A lone tyrosine, set in a loop just past two helical glutamates, marks this site on a protease inhibitor I9 family protein from Sporosarcina. Much of the remaining surface is leucine, isoleucine and glutamine. The binder is an antibody Fv.

Target sequence: MKPRITIGSEVDIHTLEFVQVIIEFSTPPAHILMRTSQNISVEEGNERVQKSYEDFQKELSILLKEEGYSYTILHRYTASLNGVAMELQGIAIQQLLSSQVIQGIYPNREMRIPEKPLM

Starting design: VH: EVQLVESGAEVKKPGSSVKVSCKASGDTFSLGTLSWVRQAPGQGLEWMGGIFAKLGSTNYAQKFQGRVTITADESTSTAYMELSSLRSEDTAVYYCARQPKYDPSSPGSPFSLGVWGQGTTVTVSS VL: QSALTQPASVSGSLGQSVTISCTGSSSDVGGGGFVSWYQQHPGKAPNLMIYDTNRASGVSNRFSGSKSGNTASLTISGLQAEDEADYYCSSYGFNLSYVFGGGTKLTVL

Numbering runs sequentially along each chain. All structures and binding changes here come from a computational model, and none is measured.

At the start, heavy-chain CDR-H2 covers target I62 and L63 and forms salt bridges with E66 and E67. Heavy-chain CDR-H3 meets the tyrosine, target Y69, along with I91, while the light chain reaches target I13, H14, Q94 and L97.

## Heavy-chain S57Q

The S57Q variant is predicted to bind the target far worse than the starting design. The CDR-H2 serine rests against target S98 and hydrogen-bonds to its backbone. Glutamine yields no reliable pose, perhaps because a long side chain cannot fit such a close approach.

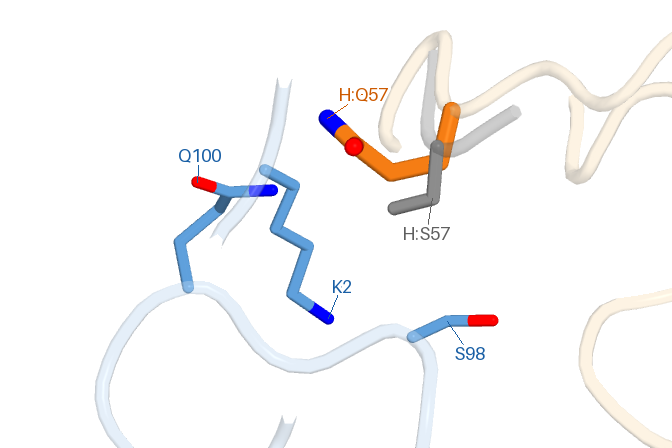
Heavy-chain S57Q, with the old side chain in gray, the new one in orange, and target K2, S98 and Q100 in blue. These views use one predicted model apiece and draw its polar contacts as dashes; the discussion ignores those that don't recur across predictions.

## Heavy-chain S57H

The S57H variant engages the target less strongly in the model than the starting design does. With histidine replacing the serine that meets target S98, the binder cannot be placed with confidence. Bulk is again a plausible cause.

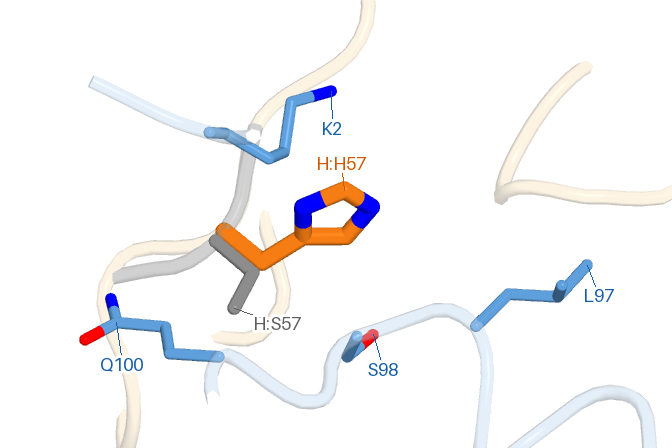
Heavy-chain S57H with target L97, S98 and Q100.

## Heavy-chain Y102H

In the Y102H variant, the predicted interaction is weakened. The CDR-H3 tyrosine lies against target Y69 and I91 and hydrogen-bonds to Q89. Histidine keeps target Y69 and makes a backbone-to-backbone hydrogen bond with E67, but loses I91 and Q89, which its smaller ring probably cannot reach.

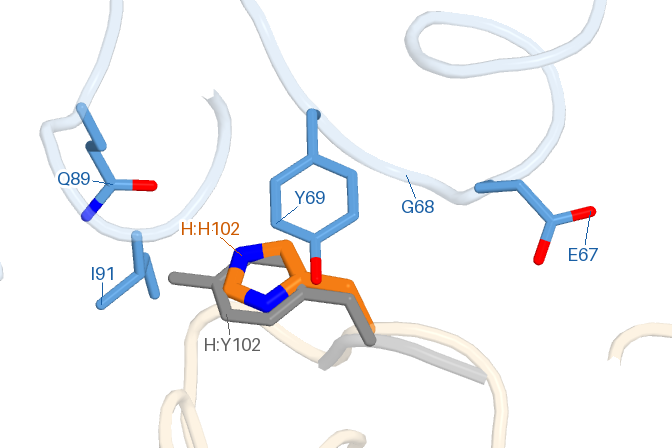
Heavy-chain Y102H among target E67, Y69, Q89 and I91.

## Heavy-chain L55I

The L55I variant is expected to bind far worse. Leucine in CDR-H2 sits on target I62 and L63, whereas isoleucine gives no dependable pose. The two are equal in size and both hydrophobic, suggesting that this helical patch is sensitive to where the side chain branches.

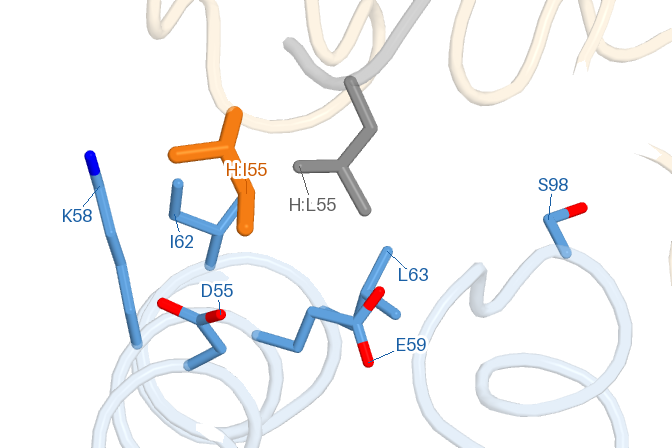
Heavy-chain L55I with target E59, I62 and L63.

## Heavy-chain S57T

The S57T variant is computed to engage the target about as strongly as the starting design, and is not kept. Threonine still touches target S98 but loses the hydrogen bond to its backbone. Small size may therefore matter more here than that bond.

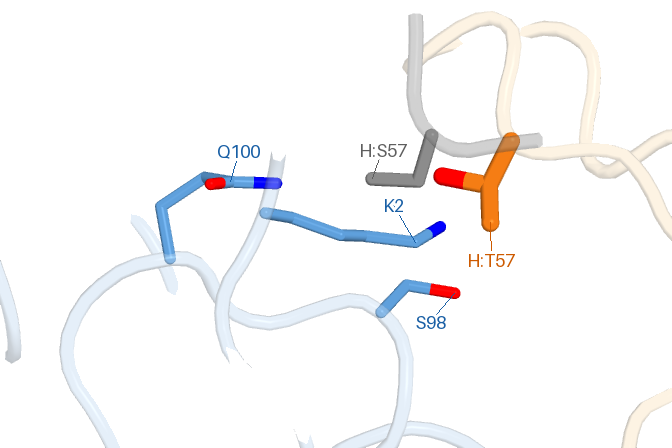
Heavy-chain S57T beside target K2, S98 and Q100.

## Heavy-chain F111L

In the F111L variant, the modelled interaction is roughly preserved. Leucine keeps this CDR-H3 position's contacts with target I91 and Q94 and adds H14, while light-chain Y92 gains a hydrogen bond to target Q94. The aromatic ring appears dispensable, but the added contacts bring no clear gain, so phenylalanine stays.

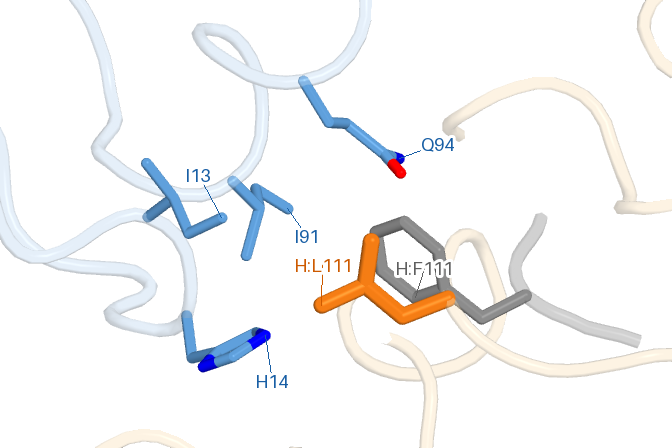
Heavy-chain F111L among target H14, I91 and Q94.

## Heavy-chain L55Y

The L55Y variant is predicted to bind far worse. Leucine's fit against target I62 and L63 gives way to an uncertain placement. Together with the isoleucine result, this suggests that the patch suits leucine's particular shape and accommodates a large, polar-tipped ring poorly.

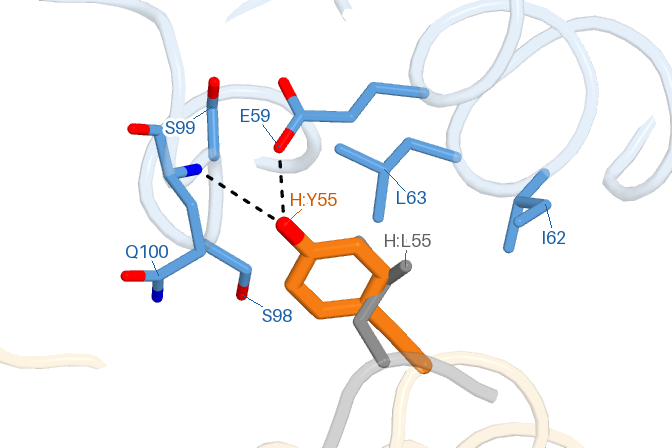
Heavy-chain L55Y with target I62, L63 and S98.

## Light-chain G33L

The G33L variant engages the target more strongly in the model than the starting design does, and becomes the best design so far. Neither residue makes a steady target contact from this CDR-L1 position, although heavy-chain Y102 now also leans on target Q89. Replacing a flexible glycine may steady the loop, but the contacts do not establish a cause. The swap is carried forward.

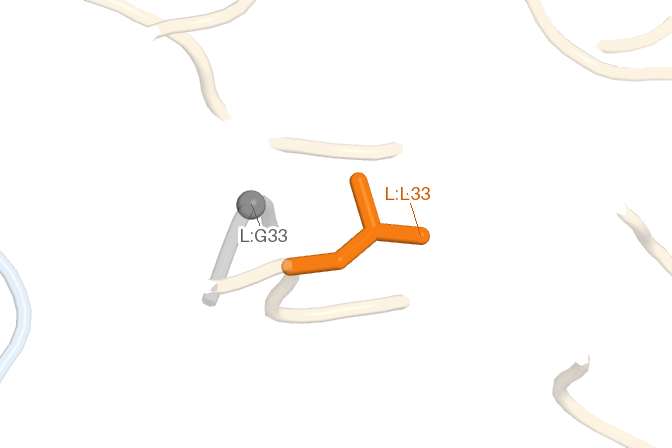
Light-chain G33L, with no target residue close enough to draw.

## Heavy-chain T33E

In the T33E variant, the computed interaction is weakened relative to the G33L design. The CDR-H1 threonine has no steady target contact, and glutamate only grazes target S98, yet the pose shifts.

Heavy-chain F52 and K54 lose their contacts with target E67, and heavy-chain S57 loses its hydrogen bond to target S98. In exchange, heavy-chain R98 forms a salt bridge with target E67, light-chain F34 meets target Q94, and light-chain D52 hydrogen-bonds to target H14. Added negative charge near an acidic site may drive this unfavorable trade.

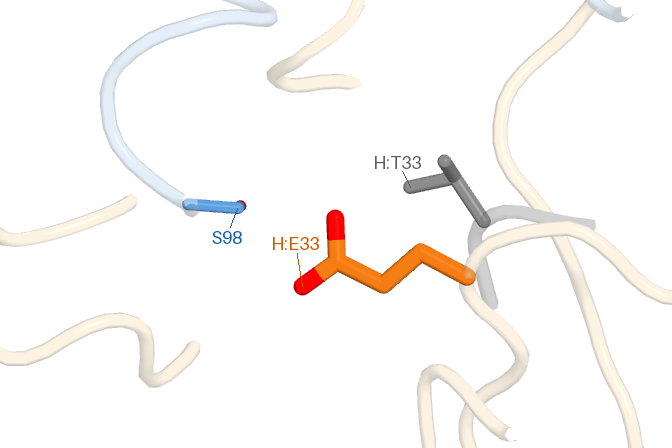
Heavy-chain T33E near target S98.

## Light-chain F34Y

The F34Y variant is expected to bind about as well as the best design so far. There, the CDR-L1 phenylalanine lies against target H14 and I91, while tyrosine instead hydrogen-bonds to the H14 backbone. The polar bond seems to offset the lost packing, and the swap is not kept.

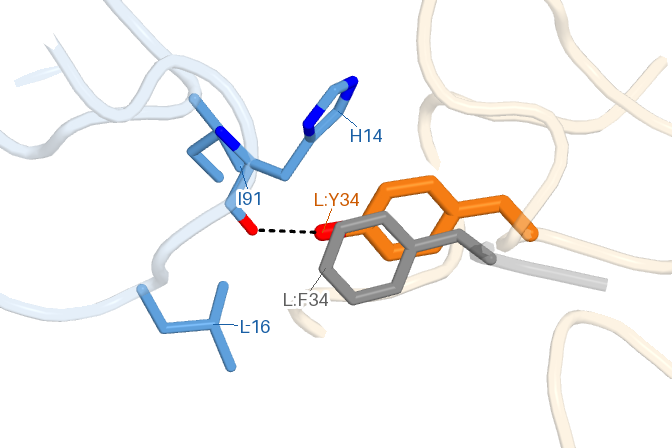
Light-chain F34Y with target H14, L16 and I91.

## Heavy-chain Y102V

The Y102V variant is predicted to engage the target far less strongly than the best design so far. In that design, tyrosine spans target G68, Y69, Q89 and I91, with a hydrogen bond to Q89 and a backbone-to-backbone one to E67. Valine gives no trustworthy pose and is probably too short to cover this surface.

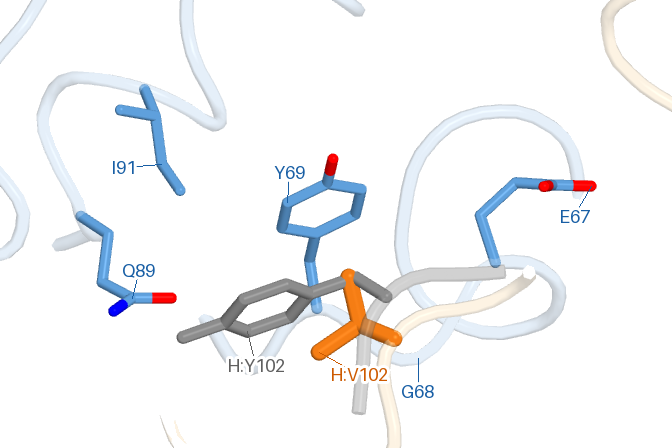
Heavy-chain Y102V among target G68, Y69, Q89 and I91.

## Heavy-chain Y102W

In the Y102W variant, the modelled interaction is greatly weakened. No reliable arrangement replaces tyrosine's contacts around target Y69, Q89 and I91. Tryptophan is wider and lacks the hydroxyl, so the position seems to need tyrosine's dimensions and polar tip, beyond simply an aromatic ring.

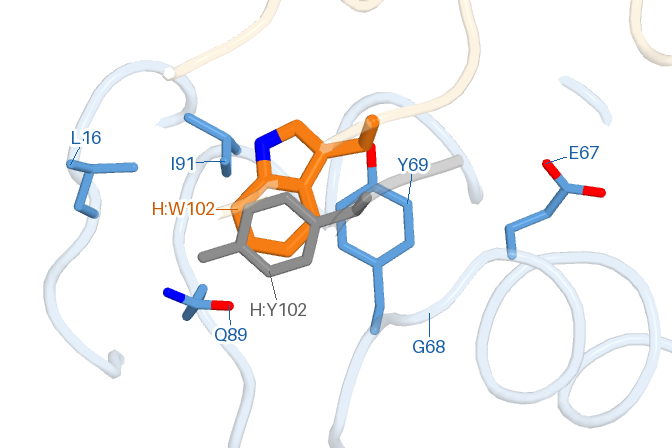
Heavy-chain Y102W with target L16, Y69, Q89 and I91.

## Heavy-chain S57Y

The S57Y variant is computed to bind worse. Tyrosine hydrogen-bonds to target E59 and rests against E59 and Q100, but gives up serine's hold on S98. Heavy-chain K54 also loses its salt bridge with target E67. As with glutamine and histidine, a larger residue appears to disturb the seating of CDR-H2.

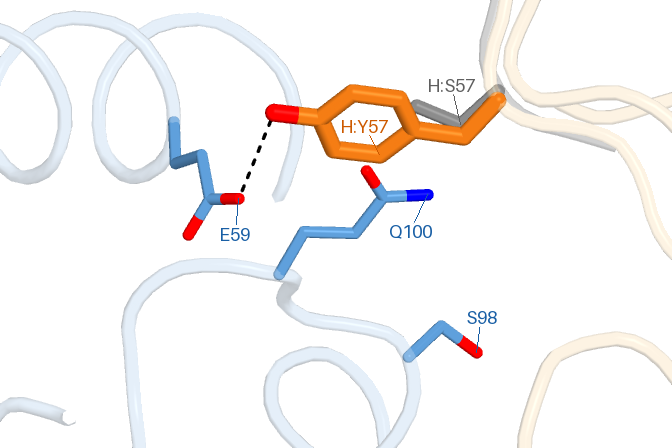
Heavy-chain S57Y near target E59, S98 and Q100, with the old binder laid onto the new pose.

## Heavy-chain F29S

The F29S variant is predicted to engage the target more strongly than the best design so far, and is kept. Neither phenylalanine nor serine steadily touches the target from this CDR-H1 position, so direct contacts do not explain the gain. Removing the ring may let the neighboring loops settle differently.

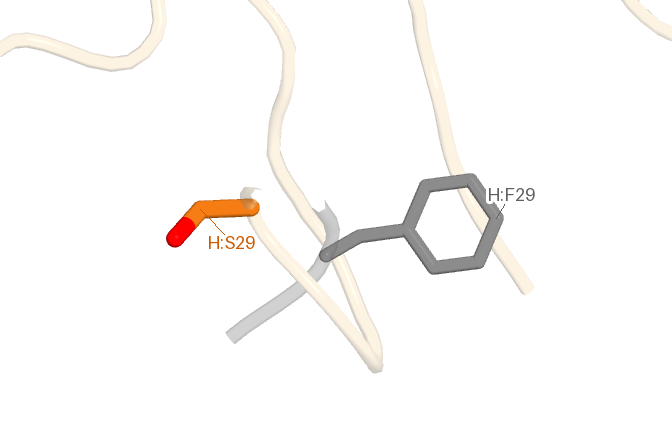
Heavy-chain F29S, with no target residue close enough to draw.

## The resulting design

The overall best design combines light-chain G33L + heavy-chain F29S: VH: EVQLVESGAEVKKPGSSVKVSCKASGDTSSLGTLSWVRQAPGQGLEWMGGIFAKLGSTNYAQKFQGRVTITADESTSTAYMELSSLRSEDTAVYYCARQPKYDPSSPGSPFSLGVWGQGTTVTVSS VL: QSALTQPASVSGSLGQSVTISCTGSSSDVGGGLFVSWYQQHPGKAPNLMIYDTNRASGVSNRFSGSKSGNTASLTISGLQAEDEADYYCSSYGFNLSYVFGGGTKLTVL

It is predicted to bind far better than the start, with moderate confidence in the interface. In this complex, light-chain L33 does reach target H14, and light-chain N95 joins light-chain F94 on target L97.

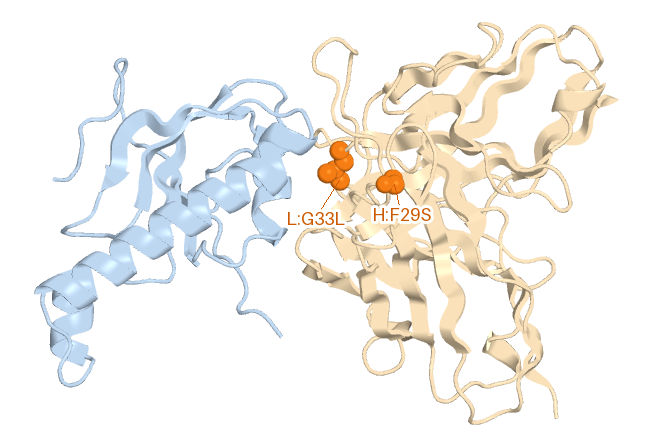
The final complex, with the target in pale blue, the binder in pale orange, and the side chains changed by light-chain G33L + heavy-chain F29S as orange spheres.

## What this target wants

The predictions favor an interface carried by the heavy chain. They call for tyrosine at heavy-chain 102 across target Y69, Q89 and I91, leucine at heavy-chain 55 on target I62 and L63, and a small serine or threonine at heavy-chain 57 beside target S98. Heavy-chain F52, K54 and K101 also contact the target helix running through I62 to E67, though alternatives there are untested.

Heavy-chain 111 accepts phenylalanine or leucine, and light-chain 34 accepts phenylalanine or tyrosine. The predicted gains come from outside the original contacts, with leucine at light-chain 33 and serine at heavy-chain 29. On the heavy chain, the predictions argue against bulk at 57, glutamate at 33, and even conservative-looking swaps at 55 and 102.